Researcher: The target is a D-inositol-3-phosphate glycosyltransferase from a bioreactor metagenome, possibly just one domain. The site spans a helical face and neighbouring loops.

Target sequence: MPNGISPTSPDERDRERAIQTFHLPQNNVLLYCGQLNWKKNILRILQACALLKKDGRTFTLVLAGQGPDKQSIIDRAEELDLLGNILFTGHITDERLLNGLYQAATLFLFPSMYDTSGLVVKEAAAMGTPSAVVENSGAAEQIVDGQTGFICQDNDQSLLSVIEFALDHPNNTKSIGSNAKKALCVSWDCILDSVIERYEHLR

Starting minibinder, 72 residues: SEMEELLRQVEEMIEALERRLEEMKAEGIPDEDEFEAVLAALRALQAIRRAGGEGVPKEKIRRLLRVAREAA

The two are predicted to dock like this:
């Protein structure tokens, strides 16, 4: 999905609008965008955030999207005592608002082993926001760990360690995001081809 | 202009796909892959509208519109 990937530079006005719209803090925002589907390994996100909260850390986890597992994700977040830390935005159709949300995030979380390309990782990168992805995933193929993003193992402690690093070293994290923007952005032609191919495969 | 006509068609298709997505949500999203494909097409069209077509290959816009029209 080419959600918010654009040839234009990040726009601070879009970031400010997203913060105002969603009542976000200035810092410590963790973002996932995509289907609300357990196949995306959202359970890993919740379990790492539960450990983060147990460590006494302040954060907001934003889950942007729709999907069949939304209610069960809410139920699991409640079991983990995370509902006070999570914002469910639903579907965001306004591209500039979505771009602003990417910019407001300290770290984009995409631990999916299901996806082959991780287009949302490229969307976050276009807005200067680095992603945490899982080793051996499709999304990880284009990332150089510690330079253009973060590669973790598929376990709670590994993801937690990446999150804590990102929150503790915001300047390093922003620098990695700037590198990601340079390394991961794709042309309009590539984005459109990907969308058209996805749609045609449904036939 | 040719681009102005394409952008008009883009706007019409955005409205059609928004309605299609609402219908699919009302049905409980029986096909997740179809929902995601329609959503991806919608967001690409919205990005084209936002850019005013600048830098977007016209032939790719035409192809996207054709594919989306057949599915809507």
């Amino acid at each position: 999905m080419p959600n918010g990937i654009s040839p234009t530079s990040p726009d601070e006005r879009d970031r400010e609008r997203a913060i105002q719209t969603f009542h976000l803090p200035q810092n410590n925002v963790l973002l996932y965008c995509g289907q609300l589907n357990w196949k995306k390994n959202i359970l890993r996100i919740l379990q790492a955030c539960a450990l983060l909260k147990k460590d006494g850390r302040t954060f907001t986890l934003v889950l942007a999207g729709q999907g069949p597992d939304k209610q069960s994700i809410i139920d699991r977040a409640e079991e983990l005592d995370l509902l006070g830390n999570i914002l469910f935005t639903g579907h965001i159709t306004d591209e500039r608002l979505l771009n602003g949300l990417y910019q407001a995030a300290t770290l984009f979380l995409f631990p999916s082993m299901y996806d082959t390309s991780g287009l949302v990782v490229k969307e976050a990168a276009a807005m200067g926001t680095p992603s945490a992805v899982v080793e051996n995933s499709g999304a990880a193929e284009q990332i150089v760990d510690g330079q253009t993003g973060f590669i973790c193992q598929d376990n709670d402690q590994s993801l937690l360690s990446v999150i804590e690093f990102a929150l503790d070293h915001p300047n390093n994290t922003k620098s990695i995001g700037s590198n990601a923007k340079k390394a991961l952005c794709v042309s309009w032609d590539c984005i459109l081809d990907s969308v058209i191919e996805r749609y045609e495969h449904l036939r | 202009s040719e681009m102005e006509e394409l952008l008009r068609q883009v706007e019409e298709m955005i409205e059609a796909l928004e309605r299609r997505l609402e219908e699919m949500k009302a049905e409980g999203i029986p096909d997740e892959d179809e929902f995601e494909a329609v959503l991806a097409a919608l967001r690409a069209l919205q990005a084209i509208r936002r850019a005013g077509g600048e830098g977007v290959p016209k032939e790719k816009i035409r192809r996207l519109l054709r594919v989306a029209r057949e599915a809507a």

Modeller: Every structure and effect described here is computed, not measured. The binder's second and third helices lie against the target's Trp188 to Leu202 stretch, and the second also reaches Gln35 and Ile92 to Arg96. Each trial modifies the best design so far.

Researcher: Does R63M, in the binder's third helix, tighten its hold?

Modeller: Seemingly not; the predicted grip stays similar. Methionine keeps arginine's packing on target Ile196 but loses the salt bridge to Glu200, which appears dispensable. Arg63 stays.

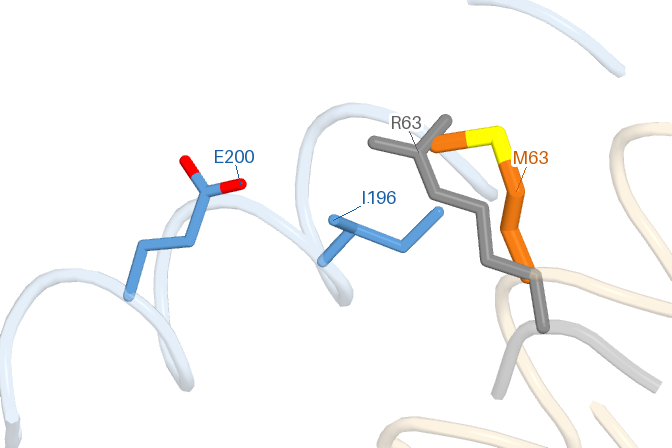
R63M beside target Ile196 and Glu200, with the old side chain gray, the new one orange and target residues blue. These views use one predicted model apiece and draw its polar contacts as dashes; only those that persist from model to model count as bonds in the text.

Researcher: True or false: A37Y with Q46H, both in the second helix, weakens binding.

Modeller: True, it is predicted to be far weaker, with no reliable placement. Ala37 sits against target Arg198, Tyr199 and Leu202, while Gln46 hydrogen-bonds to the Thr93 backbone. Tyrosine may crowd, or histidine may miss that bond; the pair leaves this unresolved.

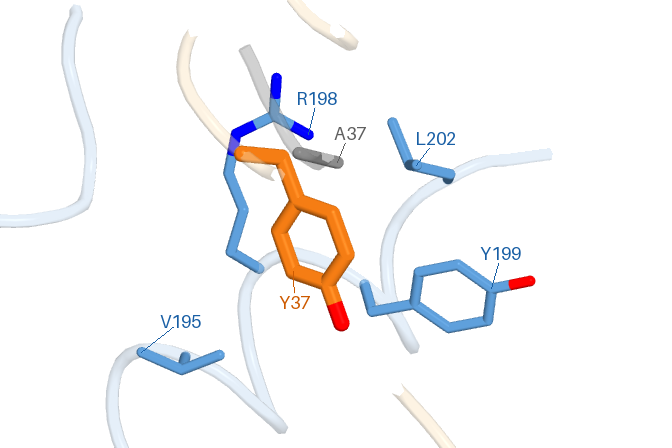
A37Y near target Arg198, Tyr199 and Leu202.

Researcher: Should A44Q, midway along that helix, keep, gain or lose binding?

Modeller: It is predicted to gain a great deal. Alanine only grazes target Leu192 and Val195, whereas glutamine packs against Ile191 and Leu192, probably filling unused space. This becomes the best design so far.

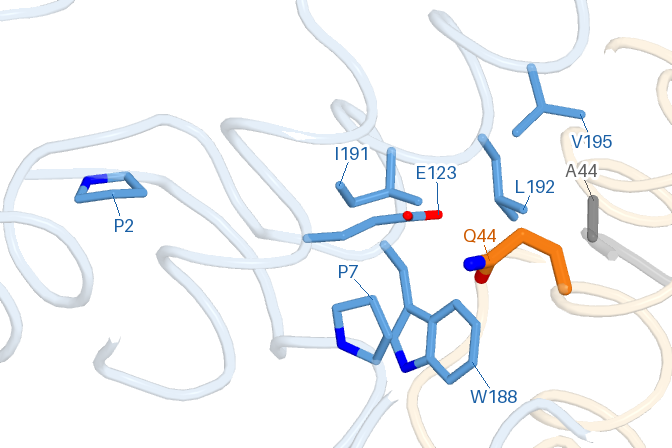
A44Q among target Trp188, Ile191, Leu192 and Val195.

Researcher: Is K60M, in the third helix, an improvement?

Modeller: No, a predicted regression. Lysine touches target Asp189 and Leu192 and forms a salt bridge with Asp193. Methionine keeps only Leu192, suggesting that this acidic patch wants a positive charge.

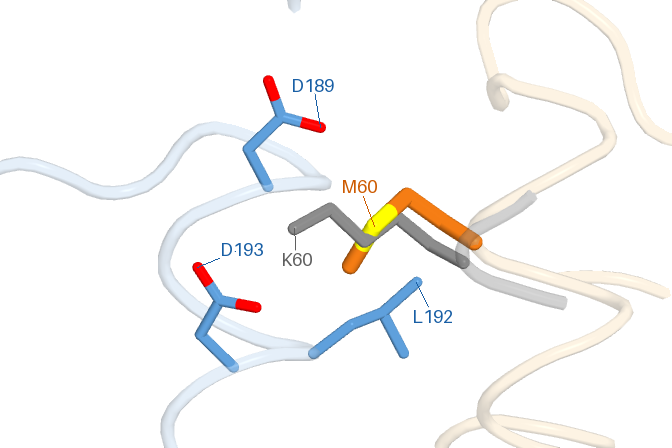
K60M beside target Asp189, Leu192 and Asp193.

Researcher: What is the expected effect of K25R, in the first helix, with K60L?

Modeller: It is expected to diminish binding sharply, leaving no dependable pose. Lys25 rests on target His91, and leucine cannot replace Lys60's bridge to Asp193. That fits the previous trial, though arginine may contribute.

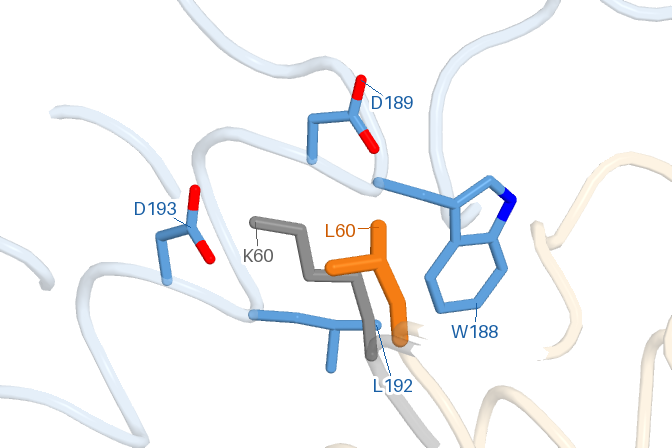
K60L near target Asp189, Leu192 and Asp193.

Researcher: Does A37L with A47R, both in the second helix, hold on more tightly?

Modeller: Seemingly not; the modelled grip is similar. Leu37 adds target Leu202 to its contacts. Arg47 keeps alanine's Glu95 and Trp188 contacts, reaches Pro7 and Thr8, forms a salt bridge with Glu95 and hydrogen-bonds to Asn99. Lost packing by binder Gln44, Ile48 and Val67 may offset this. Neither replacement is kept.

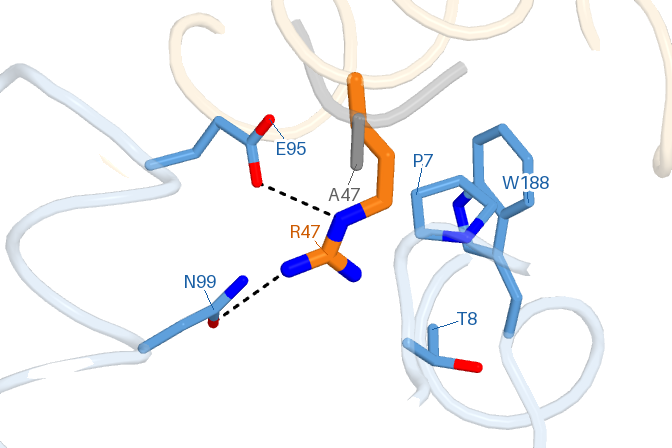
A47R among target Pro7, Thr8, Glu95, Asn99 and Trp188.

Researcher: True or false: E36F, early in the second helix, weakens binding.

Modeller: True, and the predicted loss is large. Phenylalanine keeps glutamate's contact with target Gln35 and adds Gly34, so the contacts don't explain it. An aromatic ring may suit these polar surroundings poorly.

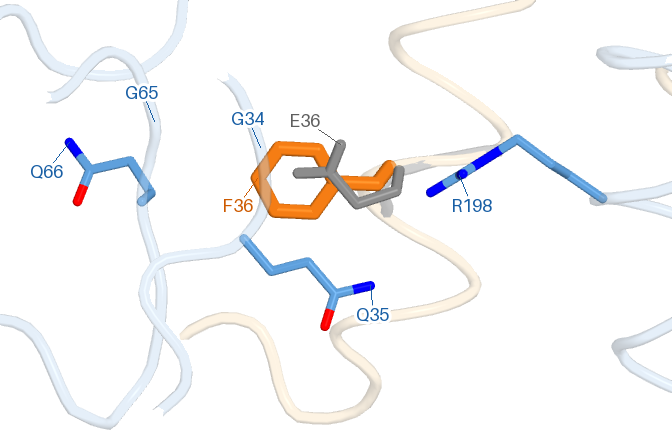
E36F near target Gly34, Gln35 and Arg198.

Researcher: Should K25E keep, gain or lose binding?

Modeller: The prediction is a gain. Both side chains pack on target His91, but glutamate also hydrogen-bonds to it, a plausible source of the benefit. Glu25 joins Gln44 in the best design so far.

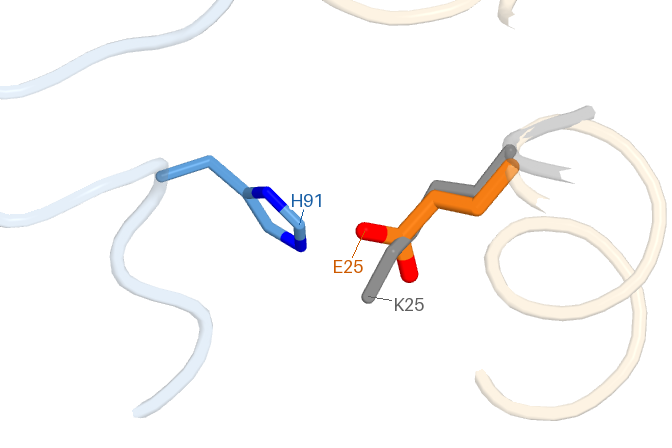
K25E beside target His91.

Researcher: Is E32L with E36K, at the second helix's start, an improvement?

Modeller: No, a severe predicted regression, with no trustworthy pose. In the best design so far, Glu32 hydrogen-bonds to target Asn37, while Glu36 hydrogen-bonds to Gln35 and pairs with Arg198. Leucine's side chain cannot hydrogen-bond, and lysine could repel Arg198; either might be responsible.

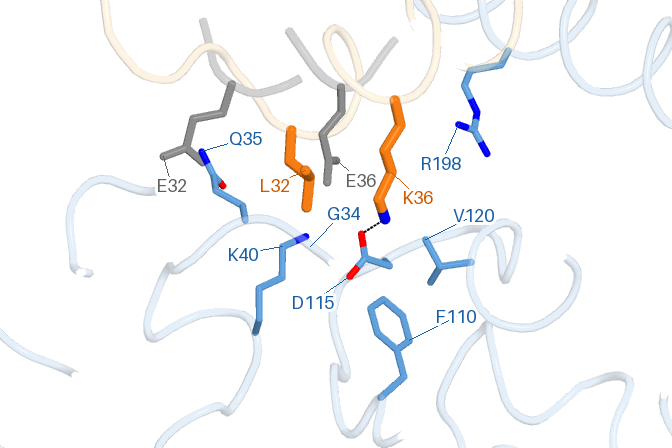
E32L and E36K with target Gln35, Lys40, Asp115 and Arg198.

Researcher: What should L64H, in the third helix, do to binding?

Modeller: It is expected to diminish it greatly, and the binder has no settled position. Leu64 packs on target Ile196, where a polar imidazole is probably a poor substitute for a hydrophobic side chain.

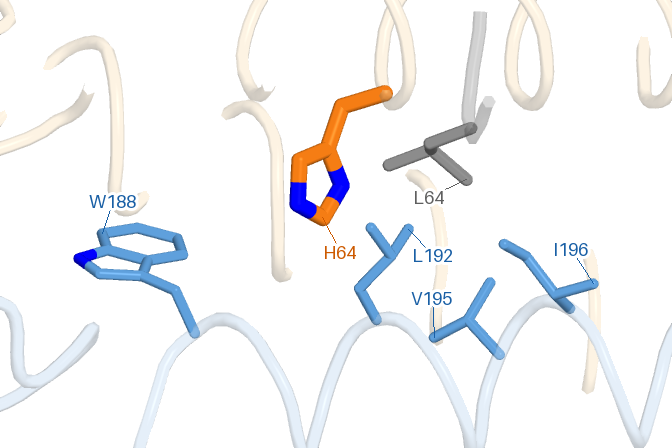
L64H near target Leu192, Val195 and Ile196.

Researcher: Does V38E, in the second helix, give a tighter hold?

Modeller: Seemingly not; the predicted grip loosens drastically, without a credible pose. Val38 only brushes target Tyr199, so lost contact explains little. A charge here might disturb the packing between the binder's own helices.

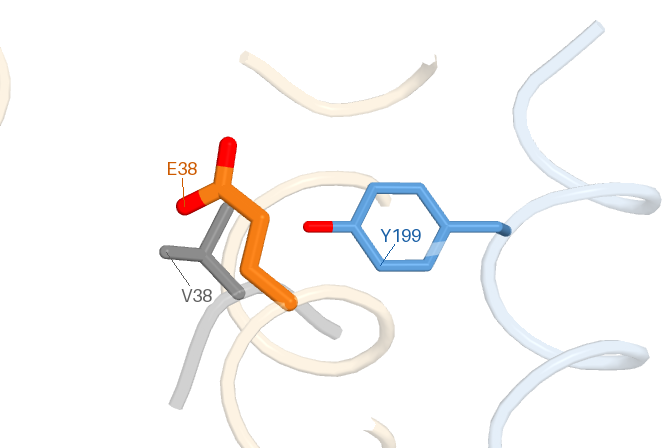
V38E, overlaid on the earlier pose, beside target Tyr199.

Researcher: True or false: A47L weakens binding.

Modeller: True, it is modelled as much weaker. Leucine adds target Pro7 and Thr8 to alanine's contacts, but binder Arg43 loses its hydrogen bond to the Ile92 backbone, and both it and Leu39 leave Thr93. Bulk may shift the helix, without the polar compensation that arginine offered here.

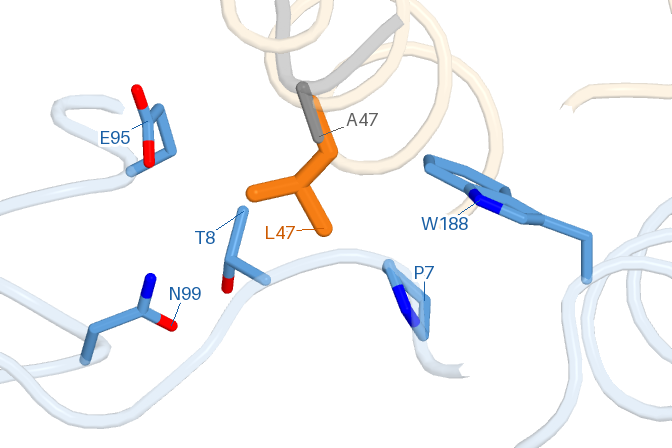
A47L among target Pro7, Thr8, Glu95 and Trp188.

Researcher: Should E32R with E36I keep, gain or lose binding?

Modeller: It is predicted to lose heavily, with no convincing placement. Isoleucine cannot reproduce Glu36's side-chain bonds to target Gln35 and Arg198, and Arg32 brings positive charge to a region containing target Lys39 and Lys40. Their separate effects are unknown.

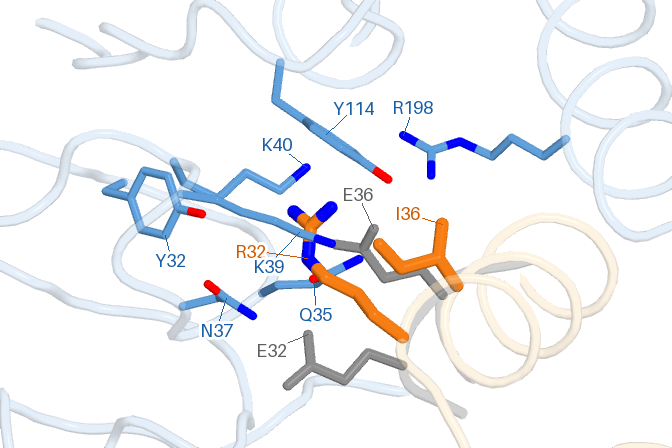
E32R and E36I, overlaid on the earlier pose, near target Gln35, Asn37, Lys39, Lys40 and Arg198.

Researcher: Is P57S, in the loop before the third helix, an improvement when combined with K60A?

Modeller: No, a predicted regression. Serine gives up proline's faint contact with target Trp188 and Asp189. Alanine loses Lys60's salt bridges, here to both Asp189 and Asp193, and scarcely reaches Leu192. Charge again seems relevant, although losing proline could also loosen the loop.

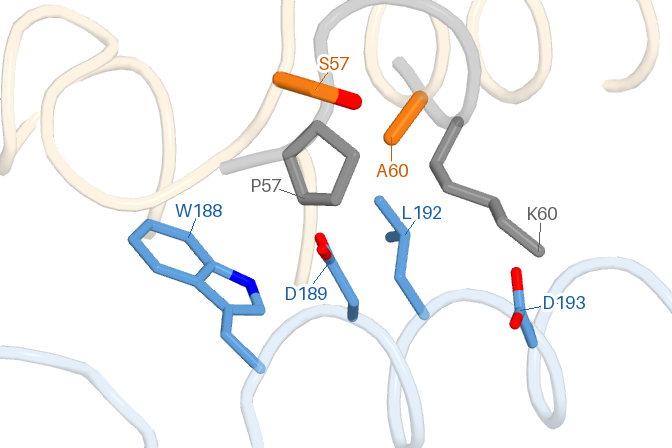
P57S and K60A near target Trp188, Asp189, Leu192 and Asp193.

Researcher: What is the expected effect of V67R, in the third helix?

Modeller: Essentially none is expected. Arginine keeps valine's contact with target Tyr199 but trades Ile196 packing for a salt bridge with Glu200, apparently an even exchange. Val67 stays.

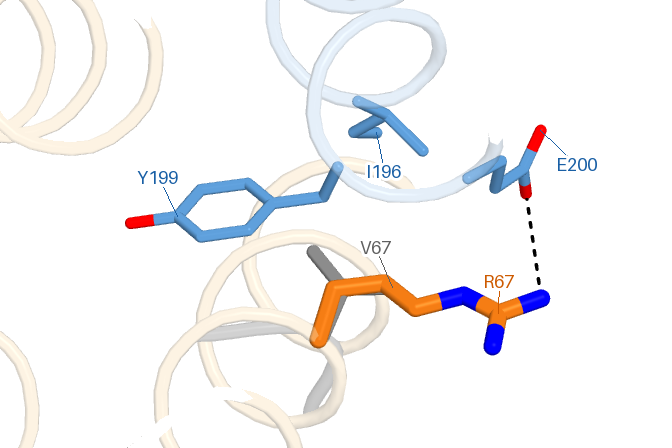
V67R beside target Ile196, Tyr199 and Glu200.

Researcher: Does A41I in the second helix, with E54K in the following loop, hold more tightly?

Modeller: Seemingly yes, the predicted grip tightens. Isoleucine extends alanine's contact with target Tyr199 to Val195, while position 54 hardly meets Trp188 before or after. Hydrophobic filling is the more visible explanation, but the charge reversal may matter too. Both enter the best design so far.

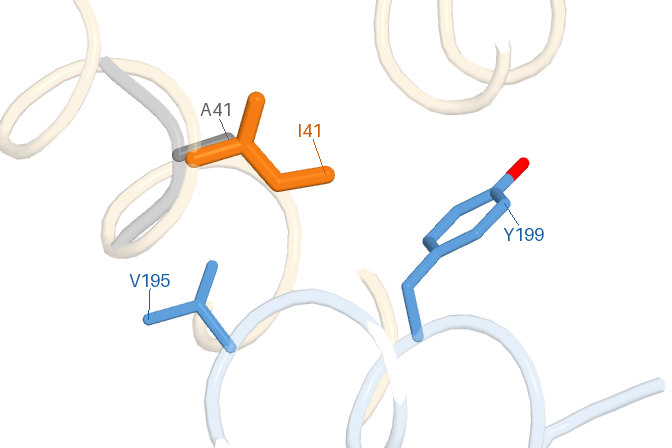
A41I beside target Val195 and Tyr199.

Researcher: True or false: D33S with A47V, both in the second helix, weakens binding.

Modeller: True, it is predicted to be weaker. Serine loses Asp33's hydrogen bonds to target Gln35 and Tyr114 and its salt bridge with Lys39. Valine adds Pro7, but binder Ile41, Gln44 and Ile48 each lose a hydrophobic contact. Either replacement could be responsible.

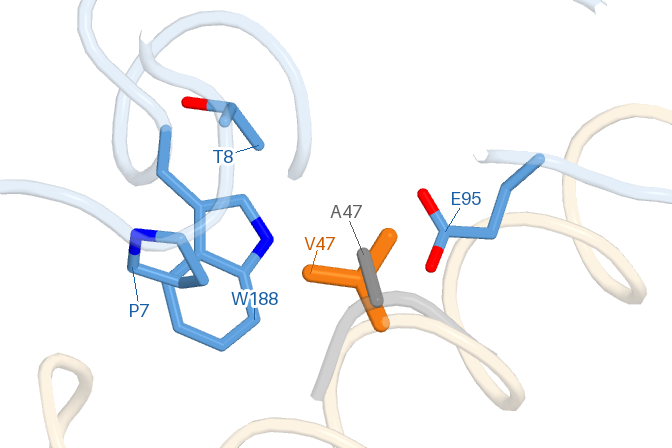
A47V among target Pro7, Thr8, Glu95 and Trp188.

Researcher: Should I48D, late in the second helix, keep, gain or lose binding?

Modeller: A large loss is predicted, and the pose becomes uncertain. Ile48 packs on target Trp188 and Leu192. Aspartate probably forces a charge against that hydrophobic surface, where water cannot readily stabilise it.

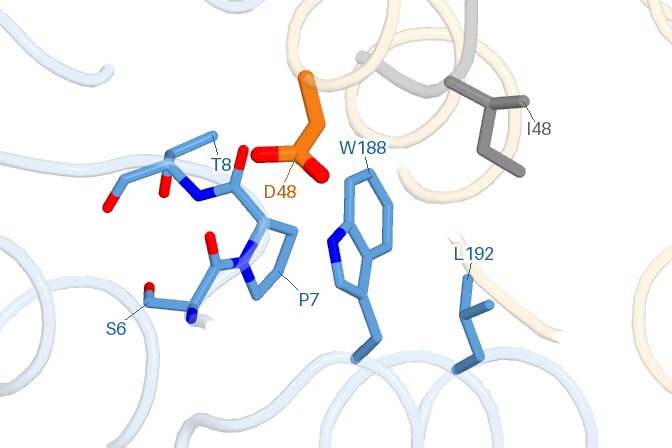
I48D, overlaid on the earlier pose, near target Trp188 and Leu192.

Researcher: Which design is best overall?

Modeller: The one carrying K25E, A41I, A44Q and E54K. It has a confidently modelled interface and far better predicted binding than the start.

Final sequence: SEMEELLRQVEEMIEALERRLEEMEAEGIPDEDEFEAVLAILRQLQAIRRAGGKGVPKEKIRRLLRVAREAA

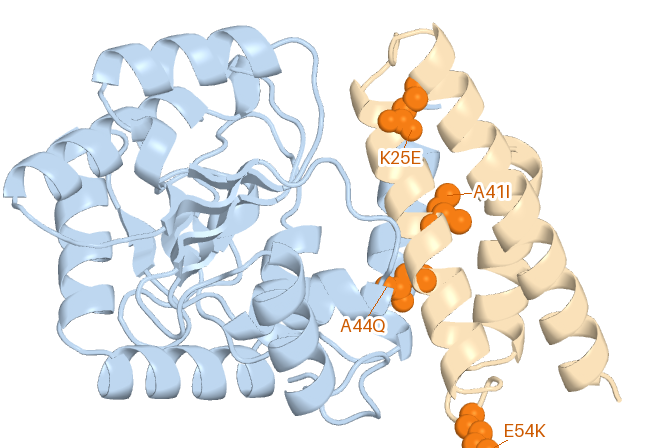
The final complex, with the target pale blue, the binder pale orange and the changed side chains as orange spheres.

Researcher: What does this target want from a binder?

Modeller: The predictions favor close packing along its helix from Trp188 to Tyr199, using binder Gln44 and hydrophobic Ile48 and Leu64, probably helped by Ile41. Around that core they favor polar partners: Lys60 for target Asp189 and Asp193, Glu25 for His91, and Glu36, perhaps with Glu32 and Asp33, near Gln35. Binder Arg43 and Gln46 hydrogen-bond to the target backbone around Thr93, and positions 63 and 67 tolerate some change.

The predictions argue against acids at binder positions 38 and 48, histidine at 64, phenylalanine at 36, and removing the charge at 60. Alanine is sufficient at 47, where leucine makes more contacts yet is expected to bind much more weakly.